# Tuning a nanobody against a Bifidobacterium ABC transporter

The target, an ABC transporter sequence from Bifidobacterium, possibly a single domain: MISKIALISERSMRDLVYADDGSGESNIDFLFNMQTPEGRPWPHELTVHVEIRPEKAPNDSEPVFSADVCYAVAFSGEKVSDKLTPEMLADLWPYVRPELVVQLRRYDLSSAILPLSIGFEAGGHR

The starting nanobody: QVQLQESGGGLVQPGGSLRLSCAASGRIPSGSSISWFRQAPGKEREFVAVAMLGSNVHFYADSVQGRFTVSRDDAKNTVYLQMNSLKPEDTAVYYCAISRTGLLAGDYDYWGQGTQVTVSS

Computed backbone of the complex, before any changes:
């Protein structure tokens, strides 16, 4: 469970190198990296890297949008893994998604491609 | 029930490329995800990449970002892992798995049998 979280850095870029061909389809790629740096006041630092490309663009082409957001994170309770787990990502996503929405809106890009959740979906009653 | 079959593994030199396929049979609920995992001998199975069916959202492990690309062909119920710039540390058995509850859910309902990738000079 997250006990503390704070944004510590961000940057984003929109590249207009490719002309819009009218398809409207795009791919969005996420990379999550969590480190446990020594000598820092918080136990973990999470970096989220995002790239958007037109669906038809080569996979190694430059993205038309990229962003990096970095958070300091602390988890409460029992021993926490140094590796990012699906449960940790699901807990983090509600903090990450709003920031990415802000980044996209700065460039007049739709945030509709961002999933509302990326973790467990409880299908039953409690 | 869903069955998954991986293919496309093999021996390749460092810097080479391979394309893995994961063919799914049976009915797959909307909102399901198909993930790629790998396991090297004596190591824990590790996440590689995931695609959500019916969307263009992809997630990657840090160790493969920029070199691997996951994609899908919904008409064929197939997910692909394009692996470029392969390194010896990519040597592993690669598995695909499906989760019906989300992109990175901890429960994977169905697993494939695995395909061996060996990167060696």
């Amino acid at each position: 469970m997250i006990s503390k979280i704070a944004l510590i850095s961000e940057r984003s870029m929109r590249d207009l190198v490719y002309a819009d061909d009218g398809s409207g389809e795009s791919n969005i790629d996420f990379l999550f990296n969590m480190q446990t740096p020594e000598g820092r006041p918080w136990p973990h630092e999470l970096t989220v890297h995002v790239e958007i490309r037109p669906e038809k663009a080569p996979n190694d082409s430059e993205p038309v949008f990229s962003a990096d957001v970095c958070y300091a994170v602390a988890f409460s309770g029992e021993k926490v893994s140094d590796k990012l787990t699906p449960e940790m990502l699901a807990d983090l996503w509600p903090y990450v998604r709003p920031e990415l929405v802000v980044q996209l809106r700065r460039y007049d890009l739709s945030s509709a491609i961002l999933p509302l959740s990326i973790g467990f979906e409880a299908g039953g009653h409690r | 029930q869903v069955q998954l079959q991986e293919s496309g593994g093999g021996l390749v030199q460092p810097g080479g490329s391979l394309r893995l396929s994961c063919a799914a049979s049976g009915r797959i609920p909307s909102g399901s995800s198909i993930s790629w995992f790998r396991q090297a001998p004596g190591k824990e199975r590790e996440f590689v990449a995931v695609a959500m069916l019916g969307s263009n959202v992809h997630f990657y492990a840090d160790s493969v970002q920029g070199r691997f690309t996951v994609s899908r062909d919904d008409a064929k119920n197939t997910v692909y892992l394009q692996m470029n710039s392969l390194k010896p540390e990519d040597t592993a058995v690669y598995y695909c798995a499906i989760s019906r509850t989300g992109l990175l859910a901890g429960d994977y309902d169905y697993w494939g049998q695995g395909t061996q990738v060996t990167v060696s000079s």

Numbering runs sequentially along each chain, with no antibody scheme. The nanobody's CDR2 and adjoining framework pair backbone to backbone with a target strand, S26 to N33, while CDR3 reaches target I118 in a loop and P86 and L89 on a helix. Every structure and binding outcome here is computed, not measured.

Each round mutates the parent sequence, the best nanobody so far.

## Round 1: F59→W and G106→L

Is predicted binding tighter, looser or the same with F59→W and G106→L? Looser. In CDR2, F59 rests against target F30, F32 and I118, while G106 in CDR3 has no steady partner. Added bulk may crowd the interface, but the variant has no reliable pose to confirm that.

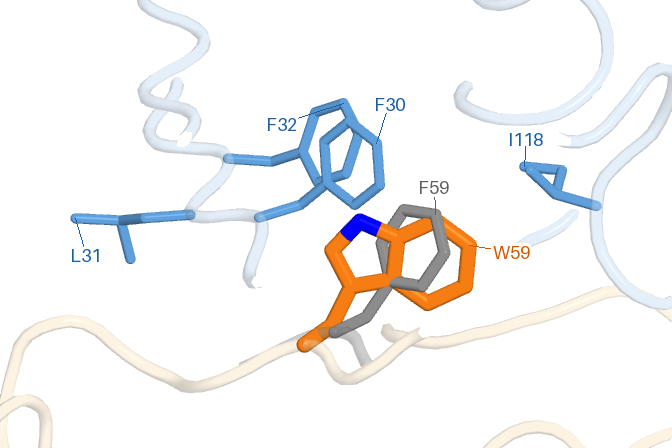
F59→W near target F30, F32 and I118, with the old side chain gray, the new one orange and target residues blue. Each close-up shows one of several predicted models, with close polar atoms joined by dashes; only those that persist from model to model count as bonds in the text.

## Round 2: N56→S, F59→L and L104→Q

What do N56→S, F59→L and L104→Q do to predicted binding? They weaken it, leaving no dependable pose. The parent's N56, in CDR2, hydrogen-bonds to target E25 and the S26 backbone, and L104, in CDR3, lies against target P86 and L89. Shortening the asparagine, removing F59's ring or making position 104 polar could each contribute.

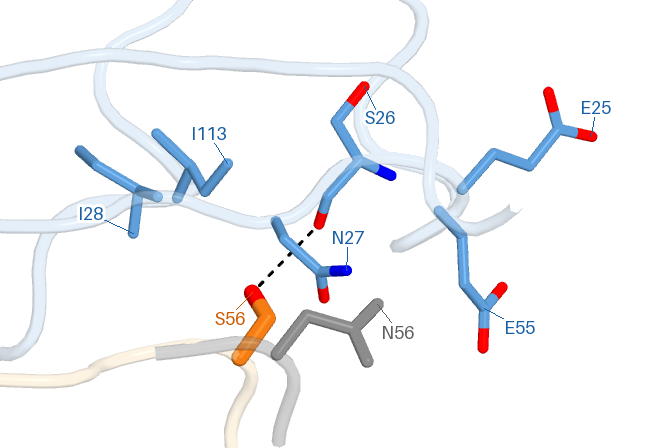
N56→S beside target E25, S26, N27 and I28.

## Round 3: T101→I, L103→N and A105→Y

Is predicted binding diminished by T101→I, L103→N and A105→Y in CDR3? Yes, and the docking becomes uncertain. In the parent, T101 only grazes the target and A105 has no consistent contact, but L103 meets target I118. A polar amide against that greasy side chain is a plausible, unisolated cause.

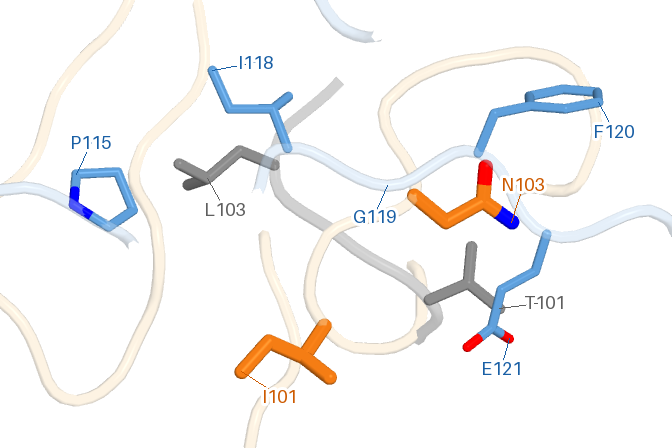
T101→I and L103→N near target I118, G119, F120 and E121.

## Round 4: T101→R and L104→G

Following T101→R and L104→G, how does the nanobody compare with its parent? It is predicted to bind better. R101 brushes target G119 and F120, hardly more contact than threonine made. G104 gives up the leucine's hold on target P86 and L89, but the pose shifts: framework F37 now meets P86, and F47 meets both.

Removing the leucine may let these aromatics reach the helix, though neither mutation is tested alone. Both enter the parent sequence.

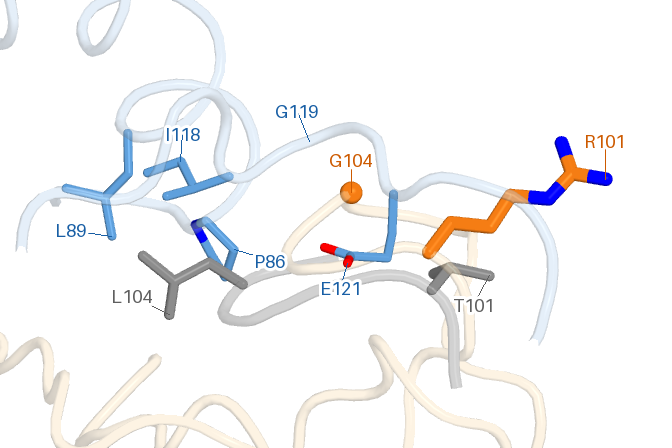
T101→R and L104→G with target P86, L89, G119 and E121.

## Round 5: N56→D and F59→M

What is the predicted effect of N56→D and F59→M on binding? Strongly negative, with no trustworthy pose. Aspartate cannot donate the side-chain hydrogen bond that N56 may offer the target's S26 backbone. Methionine replaces a flat ring that now also touches target W93. Either loss could matter.

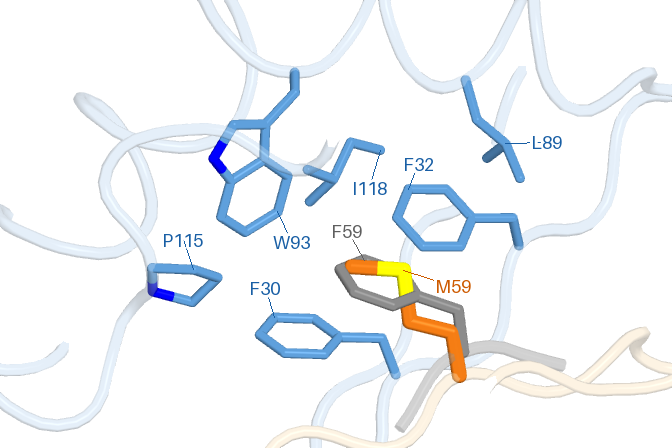
F59→M among target F30, F32, W93 and I118.

## Round 6: L103→I

Would L103→I make a stronger or weaker candidate? Much stronger, the prediction says. Isoleucine keeps the leucine's contacts with target L89 and I118, adds P86, and forms a backbone hydrogen bond with I118. Nanobody F47 gains target L84 and F59 gains L89, although A105 leaves target E87.

Branching closer to the backbone probably fits this hydrophobic patch better and favors an extended chain that can pair with the target loop. I103 is carried forward.

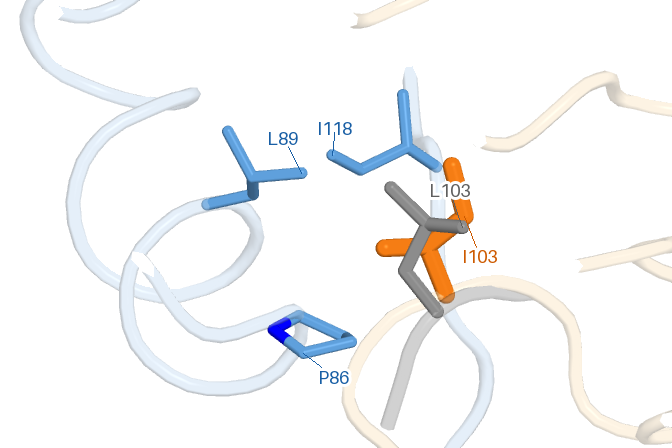
L103→I between target P86, L89 and I118.

## Round 7: F59→H and R100→I

Do F59→H and R100→I give tighter, looser or unchanged binding? Far looser, by prediction, and without a credible pose. R100, in CDR3, merely skims target F120, whereas F59 sits among target F30, F32, L89, W93 and I118. A polar histidine in that oily pocket is the likelier problem.

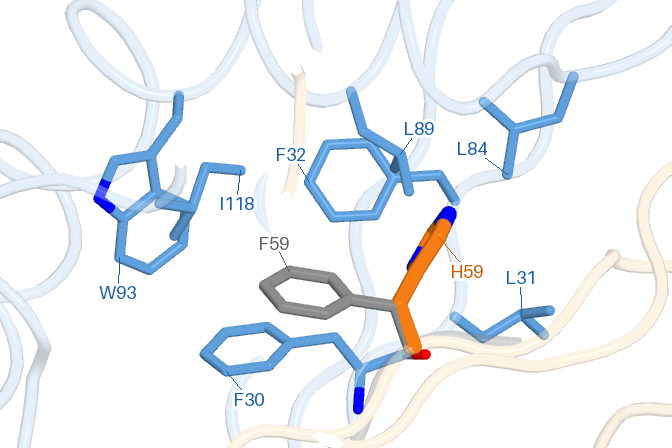
F59→H near target F30, F32, L89 and W93, with the variant laid onto the parent's pose.

## Round 8: N56→G, F59→W and G106→Y

What do N56→G, F59→W and G106→Y do to modelled binding? They weaken it sharply, and no convincing pose emerges. Position 56 loses its amide beside target S26, a larger ring must fit F59's pocket, and tyrosine replaces a glycine that just reaches target E87. Their effects cannot be separated.

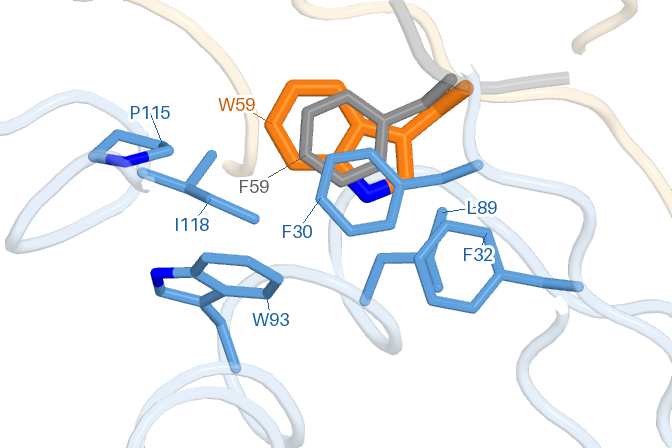
F59→W with target F30, F32, L89, W93 and I118.

## Round 9: G104→S

Is predicted binding diminished by G104→S? Yes, greatly. Glycine only skirts target P86, E87 and A90, while serine presses against A90 and G119. Yet nanobody R101 loses its backbone hydrogen bond to target F120, and H58 loses contact with target N27.

In this pose, even a small side chain seems to disturb CDR3's seating, so more local contact need not help.

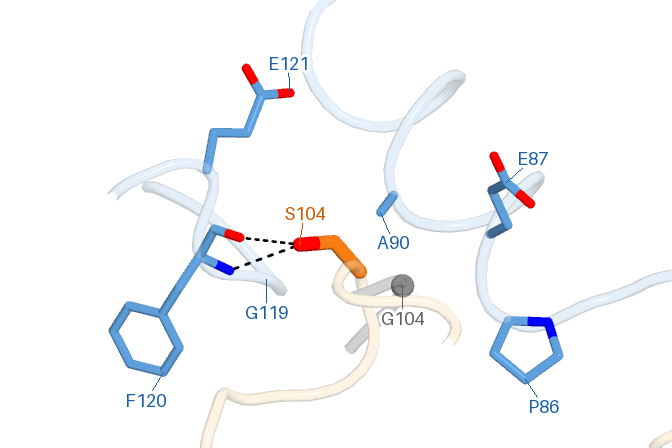
G104→S near target P86, E87, A90 and G119.

## Round 10: G31→T and H58→R

Following G31→T and H58→R, how does the nanobody compare with its parent? It is expected to bind better. In CDR1, T31 settles against target F120, which glycine scarcely reached. In CDR2, R58 keeps the backbone pairing with target I28 and F30 and turns histidine's hydrogen bond to target D29 into a salt bridge.

Both the packing and the charge pairing could help, and both mutations join the parent sequence.

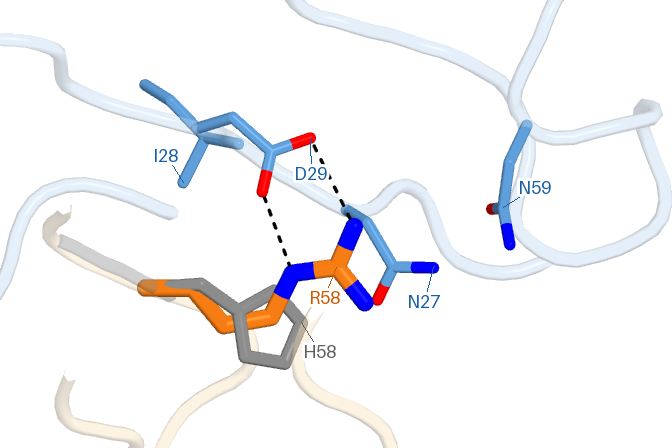
H58→R beside target N27, I28 and D29.

## Round 11: M52→L, S55→T and V57→S

What is the predicted effect of M52→L, S55→T and V57→S in CDR2? Positive. L52 keeps target I118 but drops methionine's contact with F120. T55, like the serine before it, grazes target P115. S57 retains P115 while giving up valine's contacts with target I28 and F30.

These contacts do not explain the gain. All three mutations are kept.

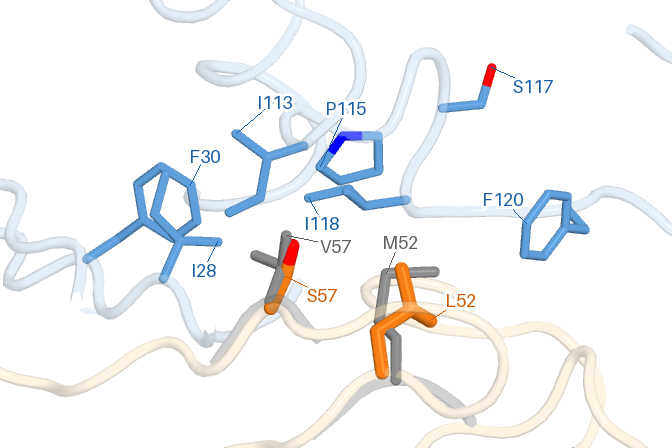
V57→S and M52→L near target I28, F30, P115, I118 and F120.

## Round 12: S57→D

Would S57→D make a stronger or weaker candidate? Far weaker, it seems, with no reliable modelled pose. S57 lies against target P115, near I28 and F30. These nonpolar neighbors offer a carboxylate nothing to pair with, so burying the charge is probably costly.

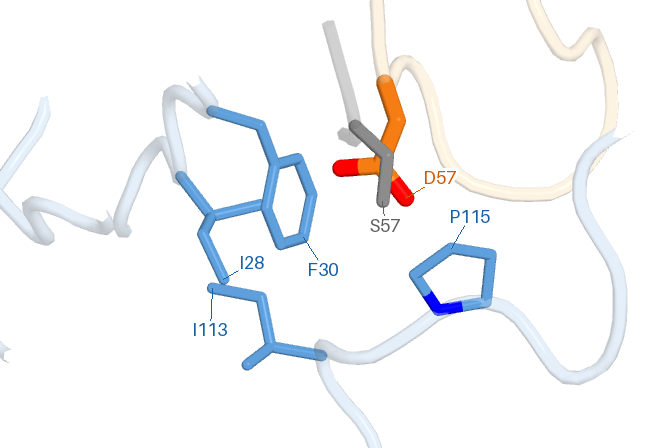
S57→D among target I28, F30, I113 and P115.

## Round 13: N56→H, S57→Y and I103→N

What is the verdict on N56→H, S57→Y and I103→N? Much looser predicted binding, and an unresolved pose. Rings replace the amide bonded to target S26 and the small serine beside target P115. Meanwhile, a polar group takes isoleucine's place against target P86, L89 and I118. Any of these could be responsible.

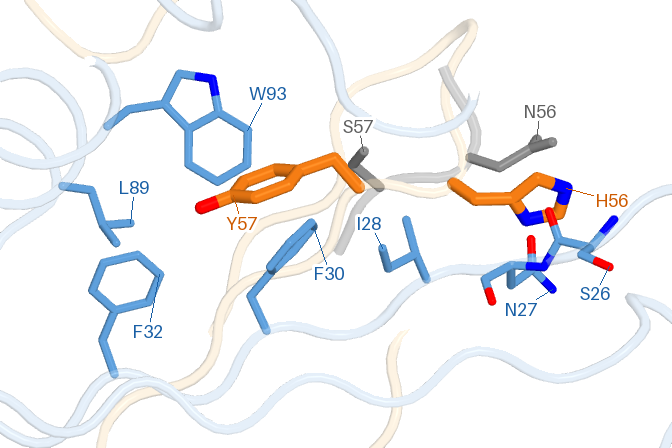
S57→Y and N56→H near target S26, N27, I28 and F30, with the variant laid onto the parent's pose.

## Round 14: N56→G, S57→V and I103→G

What do N56→G, S57→V and I103→G do to predicted binding? They weaken it greatly. V57 regains target I28 and F30, but G56 loses its bond to target S26, keeping only the backbone link to I28. G103 loses all of isoleucine's packing and bonds to target G119 instead of I118.

Nanobody T31 and L52 also let go of target F120 and I118, and Y60 loses its backbone bond to target F32. The missing side chains may loosen the wider interface.

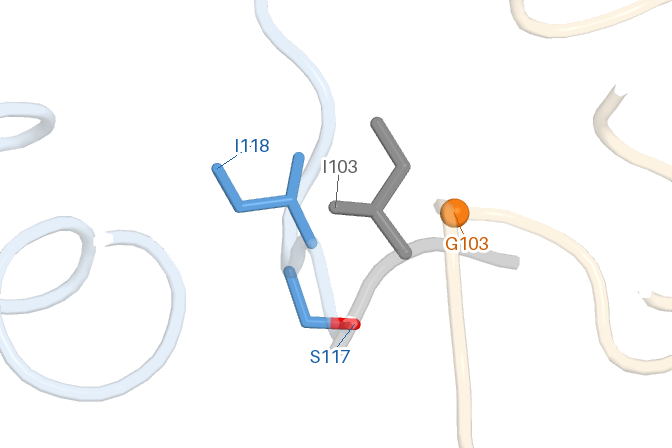
I103→G near target S117 and I118, with the parent laid onto the variant's pose.

## Round 15: V50→Y and S57→R

Is predicted binding diminished by V50→Y and S57→R? Yes, severely, and no pose is well supported. In the parent's CDR2, V50 just reaches target L89 and S57 rests on target P115. Tyrosine may overfill the first space, while arginine brings bulk and charge to a nonpolar spot.

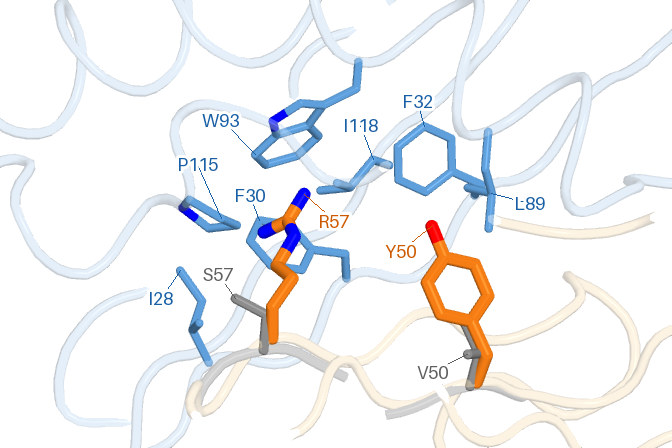
S57→R and V50→Y near target F30, F32, L89 and P115, with the variant laid onto the parent's pose.

## Round 16: L52→I and G102→N

Following L52→I and G102→N, how does the nanobody compare with its parent? It is predicted to bind far worse. I52 still meets target I118. In CDR3, N102 brushes target S117 and I118 where glycine brushed I118 and F120, and R101's backbone bond to target F120 disappears. Glycine may permit a loop shape that supports this bond, though I52 could share the blame.

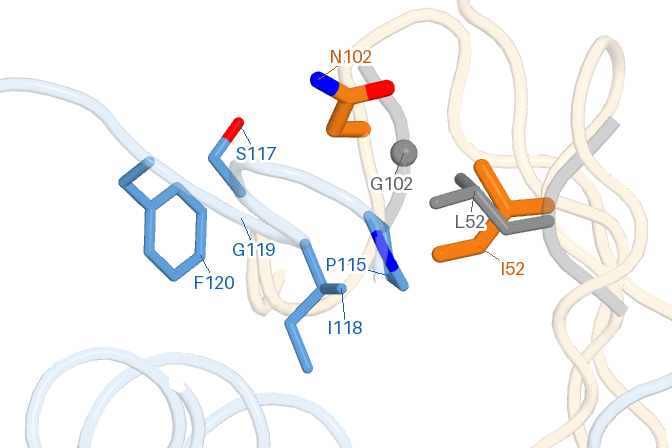
L52→I and G102→N with target S117, I118, G119 and F120.

## Round 17: R101→Y and G104→T

What is the computed effect of R101→Y and G104→T on binding? Strongly negative. Y101 only skims target G119 to E121, without R101's backbone bond to F120. T104 grazes target P86, losing glycine's slight touch on E87 and A90. Nanobody A105 gains target E87, but T31 loses F120.

The resemblance to G104→S suggests position 104 contributes, although tyrosine may too.

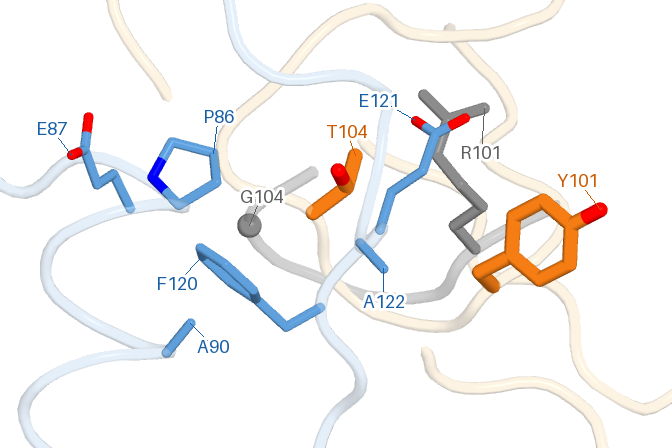
R101→Y and G104→T near target P86, E87, A90, F120 and E121.

## Round 18: N56→G, S57→V and I103→L

Would N56→G, S57→V and I103→L make a stronger or weaker candidate? Much weaker, by prediction. G56 again loses target S26 while V57 regains I28 and F30. L103 keeps target L89 and I118, including the backbone bond, but misses P86.

Nanobody R101 gains packing against target F120 and G106 a backbone hydrogen bond to target E87, yet Y60's bond to target F32 is lost. The result agrees with round 6's preference for isoleucine, without isolating it.

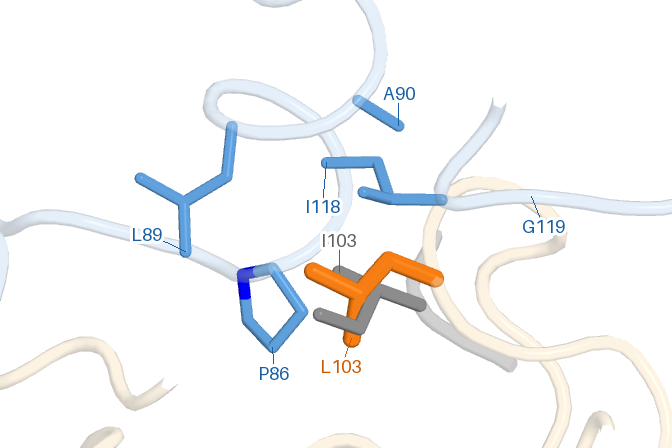
I103→L with target P86, L89 and I118.

## The resulting nanobody

The best design is the round 11 sequence: QVQLQESGGGLVQPGGSLRLSCAASGRIPSTSSISWFRQAPGKEREFVAVALLGTNSRFYADSVQGRFTVSRDDAKNTVYLQMNSLKPEDTAVYYCAISRRGIGAGDYDYWGQGTQVTVSS

It carries G31→T, M52→L, S55→T, V57→S, H58→R, T101→R, L103→I and L104→G. It is predicted to bind far better than the start, with a confidently modelled interface.

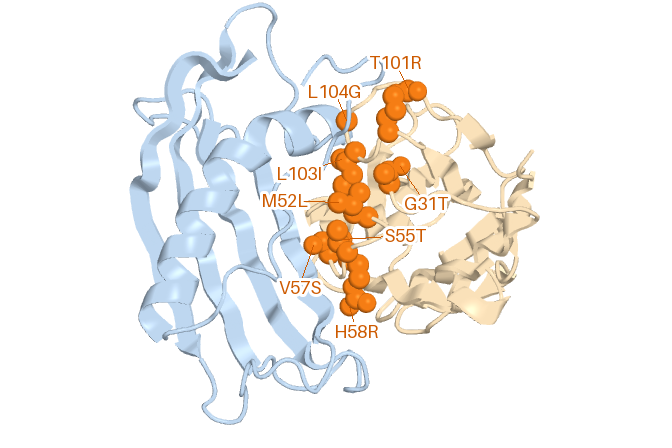
The whole final complex, target pale blue and nanobody pale orange, with side chains that differ from the start as orange spheres.

## What this target wants

The predictions favor backbone pairing along the target strand: nanobody N56, R58, Y60 and D62 bond to target I28, F30 and F32. Side chains reinforce it, with N56 at target S26 and a positive R58 opposite D29.

They also favor hydrophobic cover for the target's helix and neighboring loop. Nanobody F59 fills the pocket of target F30, F32, L89, W93 and I118, while F37 and F47 cover P86. Every variant replacing F59 or N56 fares worse, though always with other mutations present. Isoleucine at 103 is the clearest single gain. Nanobody L52 against target I118, and T31 and the R101 backbone against target F120, complete the grip.

Finally, the predictions favor glycine at nanobody 104, probably also at 102, and a small, uncharged residue at 57. They argue against charge or bulk beside target P115, polar residues at nanobody 59 or 103, and extra contacts that cost CDR3 its backbone pairing.